# Nanobody variants against Spirurina glutathione S-transferase 1

The target is glutathione S-transferase 1 from Spirurina, a member of an enzyme family that attaches glutathione to reactive compounds. The site is a surface of helices and adjoining loops, with both hydrophobic and charged side chains.

Target sequence: MPSYKLYYFDMMGRAETIRLIFAQAGIPYEDFRIQKEDWPTKYKSKMPFGQVPVLEVDGKMLSQSTAIALYLAKKFDLVGENEWEFAQVEELFGVATDLTTHALPWFKCEDAAKKKELMADFEREHLIPTFRRLEGILATNNTGYFVGKRLTAADLNMLCMIGLFGSLFPNSIVRLTHLIHFKDRMMTLPKIKEWIETRPKTDF

Starting nanobody (VHH): EVQLVESGGGLVQPGRSLTLSCAASGFTISGYGLGWYRQAPGKQRELVAAISGAATGYADSVKGRFTISRDNAKNSIYLQMNSLRPEDTALYYCAAQKIRNFLSYWGQGTQVTVSS

Folding the sequences together gives this model.
Amino acid sequence: MPSYKLYYFDMMGRAETIRLIFAQAGIPYEDFRIQKEDWPTKYKSKMPFGQVPVLEVDGKMLSQSTAIALYLAKKFDLVGENEWEFAQVEELFGVATDLTTHALPWFKCEDAAKKKELMADFEREHLIPTFRRLEGILATNNTGYFVGKRLTAADLNMLCMIGLFGSLFPNSIVRLTHLIHFKDRMMTLPKIKEWIETRPKTDF
Amino acid sequence: EVQLVESGGGLVQPGRSLTLSCAASGFTISGYGLGWYRQAPGKQRELVAAISGAATGYADSVKGRFTISRDNAKNSIYLQMNSLRPEDTALYYCAAQKIRNFLSYWGQGTQVTVSS
Repeated sequence: MPSYKLYYFDMMGRAETIRLIFAQAGIPYEDFRIQKEDWPTKYKSKMPFGQVPVLEVDGKMLSQSTAIALYLAKKFDLVGENEWEFAQVEELFGVATDLTTHALPWFKCEDAAKKKELMADFEREHLIPTFRRLEGILATNNTGYFVGKRLTAADLNMLCMIGLFGSLFPNSIVRLTHLIHFKDRMMTLPKIKEWIETRPKTDF
Repeated sequence: EVQLVESGGGLVQPGRSLTLSCAASGFTISGYGLGWYRQAPGKQRELVAAISGAATGYADSVKGRFTISRDNAKNSIYLQMNSLRPEDTALYYCAAQKIRNFLSYWGQGTQVTVSS
């Protein structure tokens, strides 16, 4: 069994999907949470592209949260049944990345009044339309999963995204029955439930 | 230790009103996204109303009739239900989710029955 070490900050952030993939697979790993003050002096220069998350596998380092997630998903049988389903998993990772990229302006905003305006714009222009499309995907697939008939890494990534944005923007999700049932169903998966209940409690 | 306890359910005629209350203990609701769910016999549980900070959302079936609110000082969540209809008959649950993660707490539910 390979030795796995995940480098990130003490937060969910871009690492939480990776942690959920490990949890679902039941595969042990070192969840290494870098202190922010140590990052610029001790860790940044050691990372392949000066960024985290980074996954170390038997001493070899892989960066980019999506690349790491998909690498593990292939190893742990979380990529669907065929090439088309794997392409759909990749597509949904891209959709989530696009949405979080659009969230950055308000996420980084320190002015409370401006932040509120940016959040309203984000909700109207990006979040609501994206959630409606995701609702349609679940409704059409009708298996309880976003892709095919089985759990994939796309479902775990969507759980993180829906959990965060659905909580912050209740109007974006309250009418979306399939997304709500999906979230609730993912929370009943034994290994996912156990991780969420026992993981470090962080704001992000 | 963490508890959400609903109250205020009962049997009521169509067109009447009820207020559901949910008392939280073991945590402070101010850091949580809060919601009311309902489950009718033979149906899946549905989110009816949610509140996070000042932002609210309502299911289409209850818009204009139901109002979610909270009182942080009393550590309590409310659902004002006006113009009740027979299709509102369900077991009503309150739920709390920490805003920046999805660890959830659930109440045990209070029954609302709307019939003549």

Numbering is sequential along each chain and follows no antibody scheme. All structures and outcomes here are computed predictions, not laboratory measurements.

At the start, the binder's CDR3 loop reaches from target Leu168 to the target's C-terminal residues, CDR2 lies against target Pro170, and the framework meets target Val174, Arg175, Ile180 and His181. Each candidate mutates the binder and is compared with the parent sequence, the best design up to that point.

## CDR2 and CDR3 contacts

Predicted binding drops with methionine in place of Ala50 and valine in place of Phe102. In the parent sequence, Ala50 of CDR2 only grazes target Pro170, while Phe102 of CDR3 sits among target Cys160, Gly163, Met187, Ile196 and Arg199. Valine probably underfills that largely hydrophobic pocket, but the candidate has no reliable pose and the two effects cannot be separated.

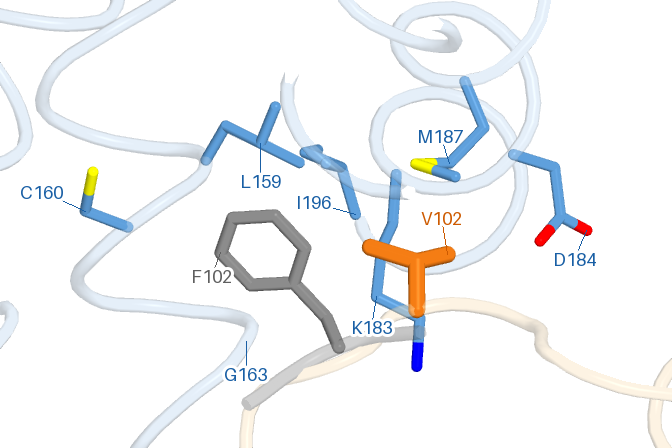
Valine in place of Phe102 near target Cys160, Met187 and Ile196, with the old side chain gray, the new one orange and target residues blue. Throughout, dashed lines are the polar contacts of just the one model drawn; the text follows the consensus of the predictions, so the two can differ.

For phenylalanine in place of Ile99, the predicted call is worse. This CDR3 isoleucine rests against target Leu168. A ring may fit there less well than a compact branched chain, although the new contacts cannot be placed with confidence.

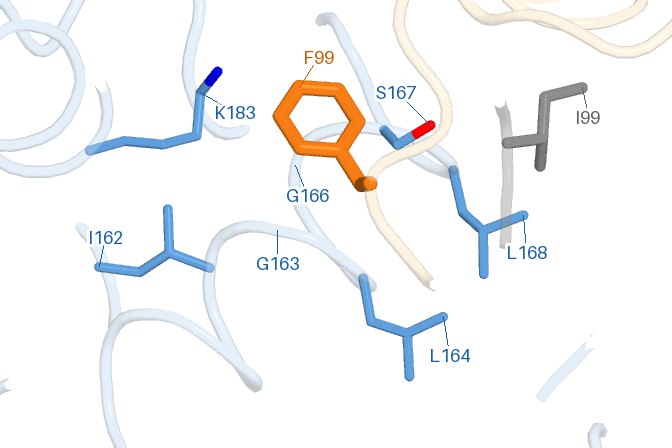
Phenylalanine in place of Ile99, laid onto the parent's pose beside target Ser167 and Leu168.

Swapping in methionine in place of Ala55 and aspartate in place of Arg100 is expected to leave a much weaker binder. Ala55 lies on target Pro170, and Arg100 runs along target Asp203 and Phe204. No dependable pose emerges; aspartate might repel target Asp203, methionine might crowd the proline, or both.

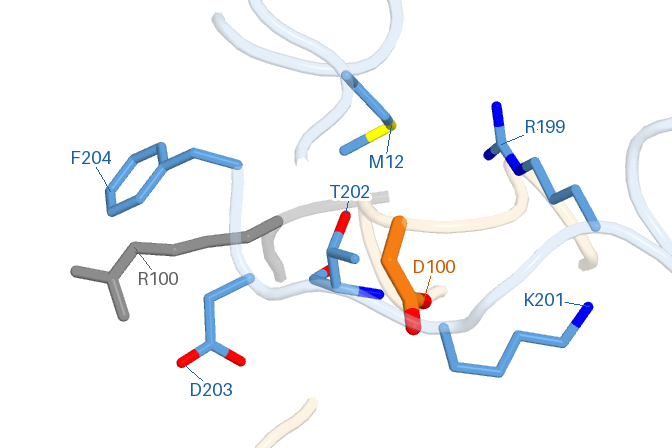
Aspartate in place of Arg100, laid onto the parent's pose near target Asp203 and Phe204.

Once the sequence has tyrosine in place of Ile99 and glycine in place of Asn101, predicted affinity is lower. The original residues touch target Leu168 and Met12, respectively, and the new arrangement is uncertain. Tyrosine again puts a ring at position 99, while glycine removes a side chain and may loosen CDR3.

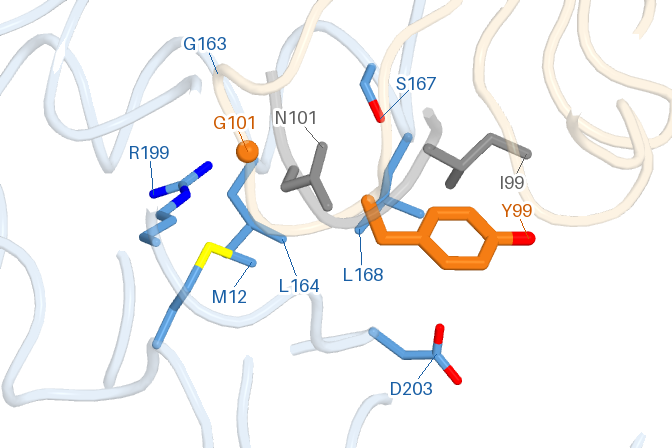
Tyrosine in place of Ile99 and glycine in place of Asn101, with target Leu168 and Met12.

When phenylalanine is introduced in place of Ala50, modelled binding declines sharply. Alanine makes only glancing contact with target Pro170, yet enlarging it leaves no trustworthy pose. A plausible reading is that the position has little spare room.

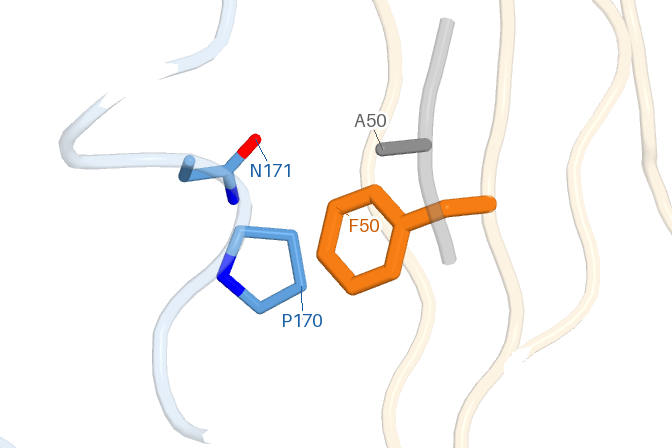
Phenylalanine in place of Ala50, near target Pro170 and Asn171.

Given phenylalanine in place of Arg100, predicted binding rises. Arginine lies against target Asp203 and Phe204; the ring keeps the Phe204 contact and meets target Leu164 and Leu168. This hydrophobic patch appears to suit an aromatic group better than a charged one. The candidate becomes the parent sequence.

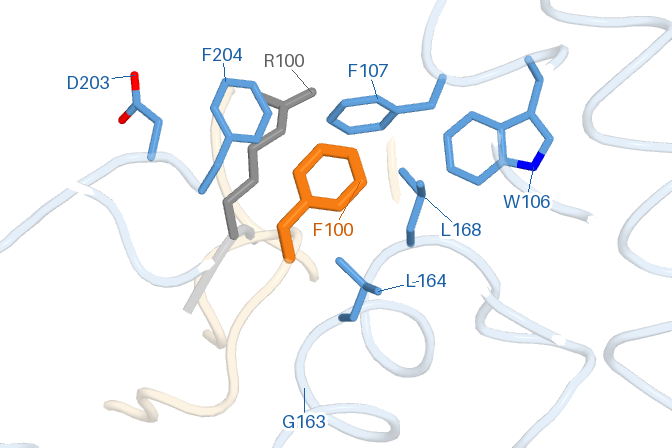
Phenylalanine in place of Arg100, among target Leu164, Leu168 and Phe204.

## CDR1, CDR2 and the pocket at target Cys160

With leucine in place of Gly33 and glycine in place of Ser52, the computed call is far worse. Gly33 of CDR1 just reaches target Ser167. Ser52 of CDR2 hydrogen-bonds to that residue's backbone and touches target Leu168 and Pro170. The candidate cannot be positioned reliably, so crowding by leucine and loss of the serine hydroxyl both remain possible causes.

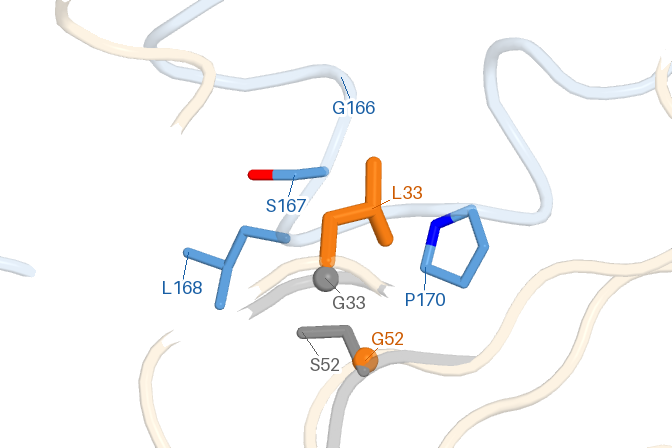
Leucine in place of Gly33 and glycine in place of Ser52, laid onto the parent's pose by target Ser167 and Pro170.

Putting valine in place of Ala54 is predicted to make a much weaker binder. Neither residue holds a consistent contact with the target in this setting, so the contacts do not explain the result.

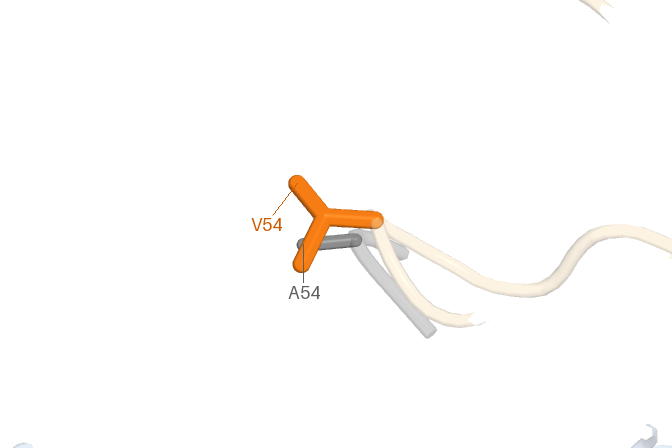
Valine in place of Ala54, with no target residue close enough to draw.

Once tyrosine stands in place of Phe102, expected affinity is far lower. The ring still meets target Cys160, Gly163, Met187 and Ile196, and adds a hydrogen bond to the backbone of Cys160. However, it loses target Leu159, and binder Ser52 loses target Leu168. The new bond may not repay the cost of fitting a hydroxyl into a mostly nonpolar pocket.

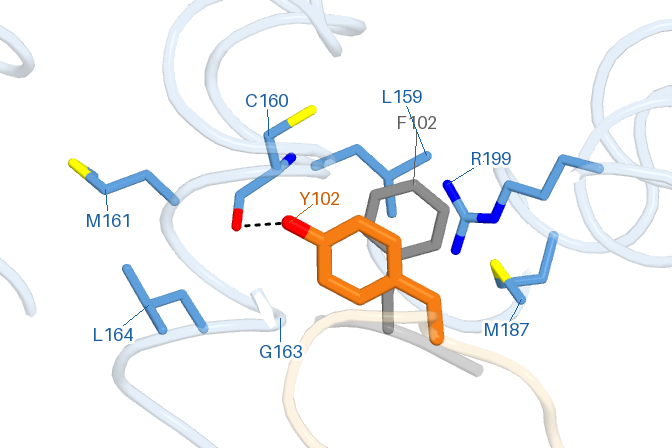
Tyrosine in place of Phe102, with target Leu159, Cys160 and Met187.

When the parent sequence takes methionine in place of Ala50 and isoleucine in place of Gln97, predicted binding declines steeply. Methionine presses on target Pro170, while isoleucine gives up glutamine's faint contacts with target Gly163, Ser167 and Lys183. Binder Ser52 also loses target Leu168, and binder Tyr58 loses its backbone hydrogen bond to target Arg175. Bulk at position 50 may displace CDR2, consistent with the other enlargements there, though neither mutation is isolated.

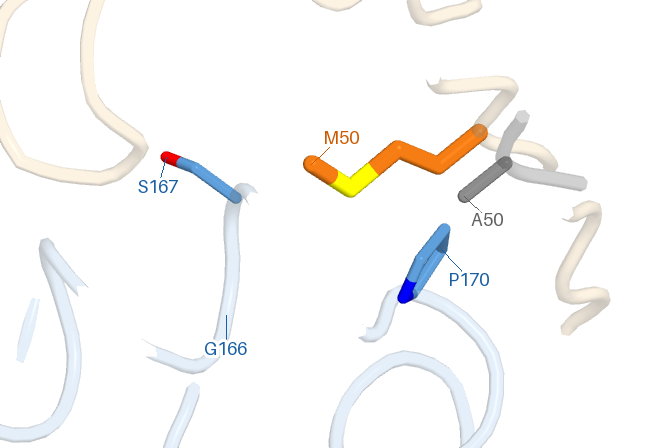
Methionine in place of Ala50, beside target Ser167 and Pro170.

## The rim around target Lys183 and Arg175

Modelled binding rises with glutamate in place of Gln97. Where this CDR3 glutamine only brushes the target, glutamate forms a hydrogen bond to target Ser167 and a salt bridge to target Lys183. The side chains are nearly the same size, so charge is the likely reason. Elsewhere, binder Arg45 pairs with target Asp184, and binder Asn101 gains hydrogen bonds to target Arg199 and Thr202. Glu97 is carried forward.

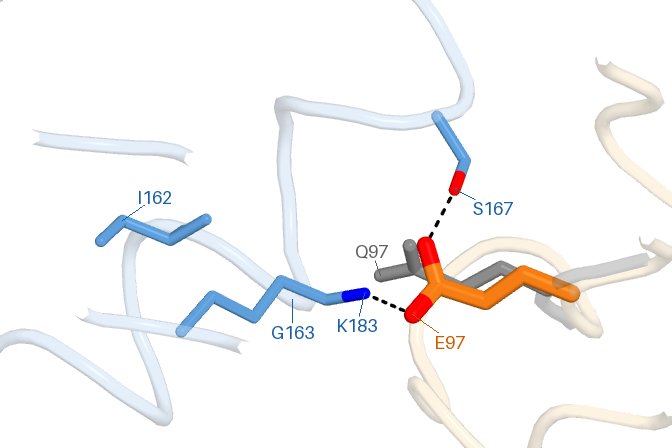
Glutamate in place of Gln97, with target Ser167 and Lys183.

For valine in place of Tyr58, the predicted call is far worse. Tyr58 hydrogen-bonds through its backbone to target Arg175, whereas valine only skims target Val174 and Arg175. Binder Asn101 also loses contact with target Met12. Valine has the same backbone atoms, which suggests that the tyrosine side chain helps hold this stretch of CDR2 in position.

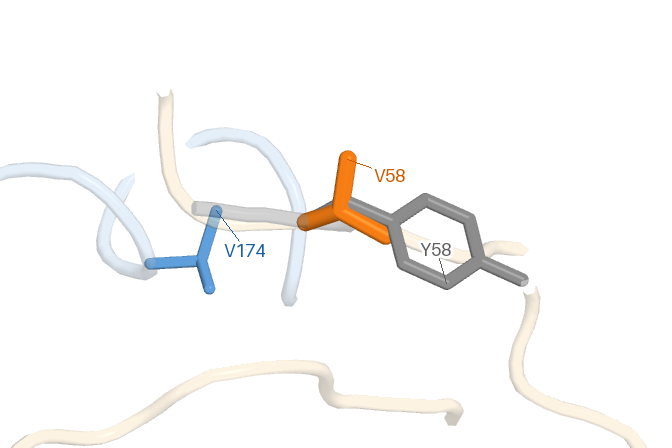
Valine in place of Tyr58, next to target Val174.

Swapping in glycine in place of Ala55 and arginine in place of Ser104 is expected to give a stronger binder. Serine scarcely reaches target Lys183; arginine, despite nearing that like charge, forms a salt bridge with target Asp184, which binder Arg45 gives up. Glycine eases off target Pro170, binder Ser52 moves its hydrogen bond from the backbone of target Ser167 to that of Leu168, and binder Ala54 now meets target Leu168. Either mutation could supply the gain, and both enter the parent sequence.

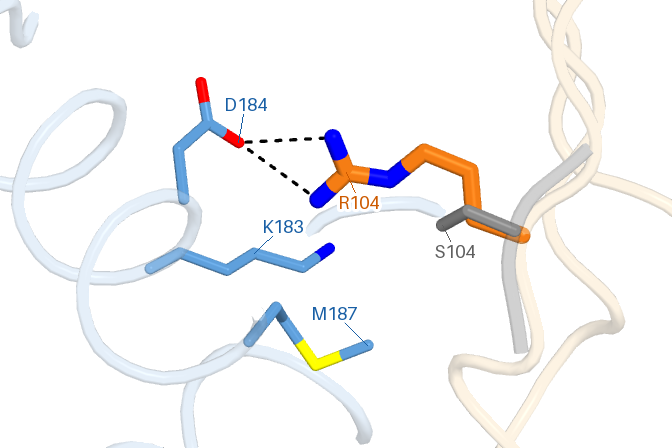
Arginine in place of Ser104, near target Lys183, Asp184 and Met187.

## The surface around target Leu168

With tyrosine in place of Phe100, predicted affinity is about unchanged. Phenylalanine now touches target Trp106 and Phe107 as well as Leu164, Leu168 and Phe204. Tyrosine keeps only the latter group, and binder Ile99 loses target Ser167. A hydroxyl seems easier to accommodate here than at position 102, but the parent sequence retains Phe100.

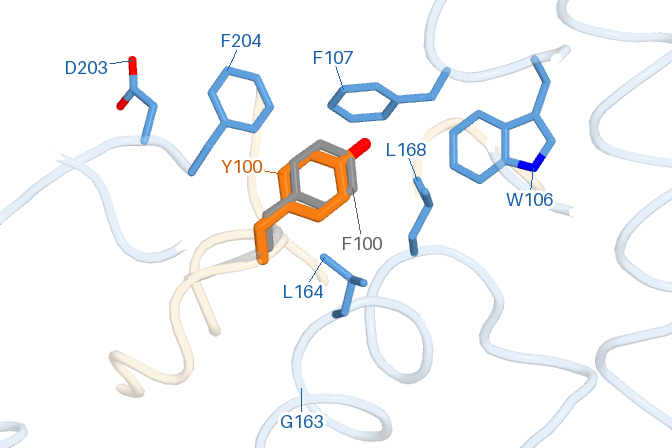
Tyrosine in place of Phe100, among target Trp106, Phe107, Leu168 and Phe204.

When leucine is introduced in place of Ile99 and proline in place of Arg104, computed binding declines. Leucine preserves the contacts with target Ser167 and Leu168, but proline forfeits the salt bridge to target Asp184. Binder Phe100 loses target Phe107, while binder Leu103 picks up target Ile196 and Glu197. The missing bridge or proline's constrained backbone may be responsible, though leucine cannot be ruled out.

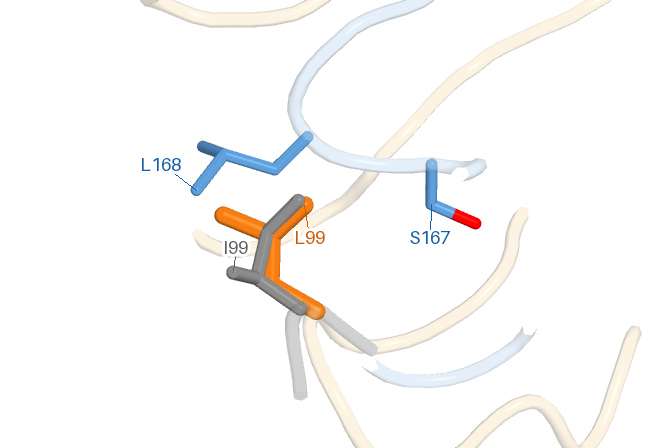
Leucine in place of Ile99, against target Ser167 and Leu168.

Predicted binding drops sharply given tryptophan in place of Ile99. The large ring leaves target Leu168 and spreads across target Ile162, Gly163, Gly166, Ser167, Ile173 and Lys183. Meanwhile binder Lys98 loses its salt bridge to target Asp203, and binder Ala54 and Phe100 lose target Leu168 and Phe107, respectively. The broader footprint appears to come at the expense of the surrounding fit.

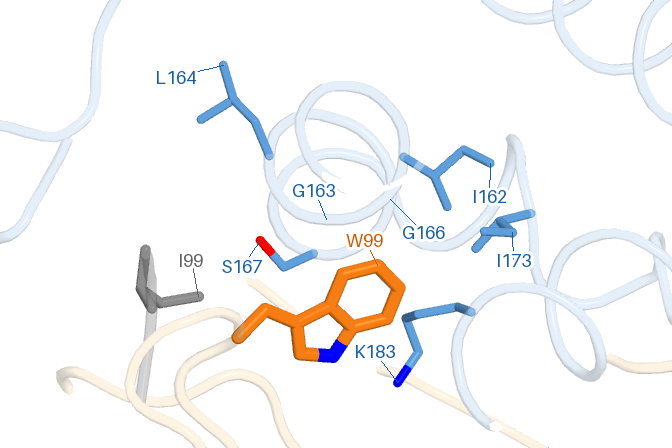
Tryptophan in place of Ile99 near target Ile162, Ile173 and Lys183, with the parent laid onto the new pose.

With valine in place of Ala54 and leucine in place of Thr56, the predicted call is better. Valine rests on target Leu168 and Phe169, as alanine now does, and leucine, like threonine, only grazes target Pro170 and Asn171. Binder Leu103 gains contact with target Lys201. Valine alone fares far worse in the earlier parent sequence, where position 54 makes no stable contact. It may benefit from now having a hydrophobic surface to cover, or Leu56 may supply the gain; the contacts do not settle this. Both mutations are kept.

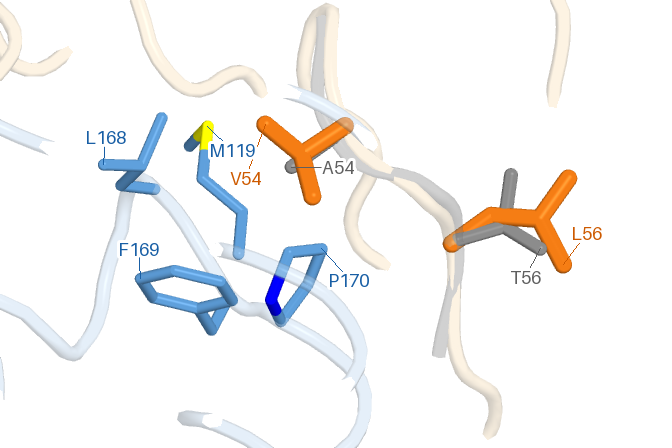
Valine in place of Ala54 and leucine in place of Thr56, with target Leu168, Phe169 and Pro170.

## The whole interface

That last candidate is the best overall. It ranks far above the start and has a confidently predicted interface, differing by Val54, Gly55, Leu56, Glu97, Phe100 and Arg104.

Final sequence: EVQLVESGGGLVQPGRSLTLSCAASGFTISGYGLGWYRQAPGKQRELVAAISGVGLGYADSVKGRFTISRDNAKNSIYLQMNSLRPEDTALYYCAAEKIFNFLRYWGQGTQVTVSS

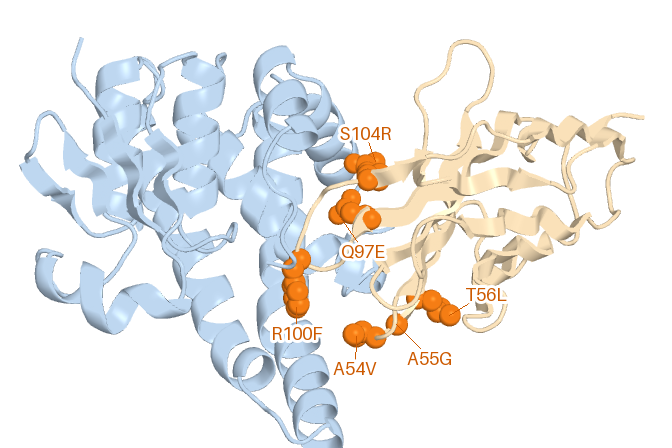
The final complex, with the target pale blue, the binder pale orange and side chains that differ from the start as orange spheres.

The predictions favor a hydrophobic CDR3 center flanked by complementary charges. Binder position 102 prefers phenylalanine in the pocket of target Leu159, Cys160, Met187 and Ile196. Position 100 takes phenylalanine or tyrosine against target Leu164, Leu168 and Phe204, and position 99 suits a compact isoleucine. On either side, binder Glu97 pairs with target Lys183 and binder Arg104 with target Asp184, although arginine's own contribution is not isolated.

In CDR2, they favor keeping Ser52 and Tyr58 with their hydrogen bonds, and a small residue at position 50. Val54, Gly55 and Leu56 are supported only in combination. The changes to avoid, by these predictions, are bulk at 50, rings at 99, a hydroxyl at 102 and valine at 58. Leucine at 33, aspartate at 100, glycine at 101, valine at 102 and proline at 104 are also suspect, though each appears only alongside another mutation.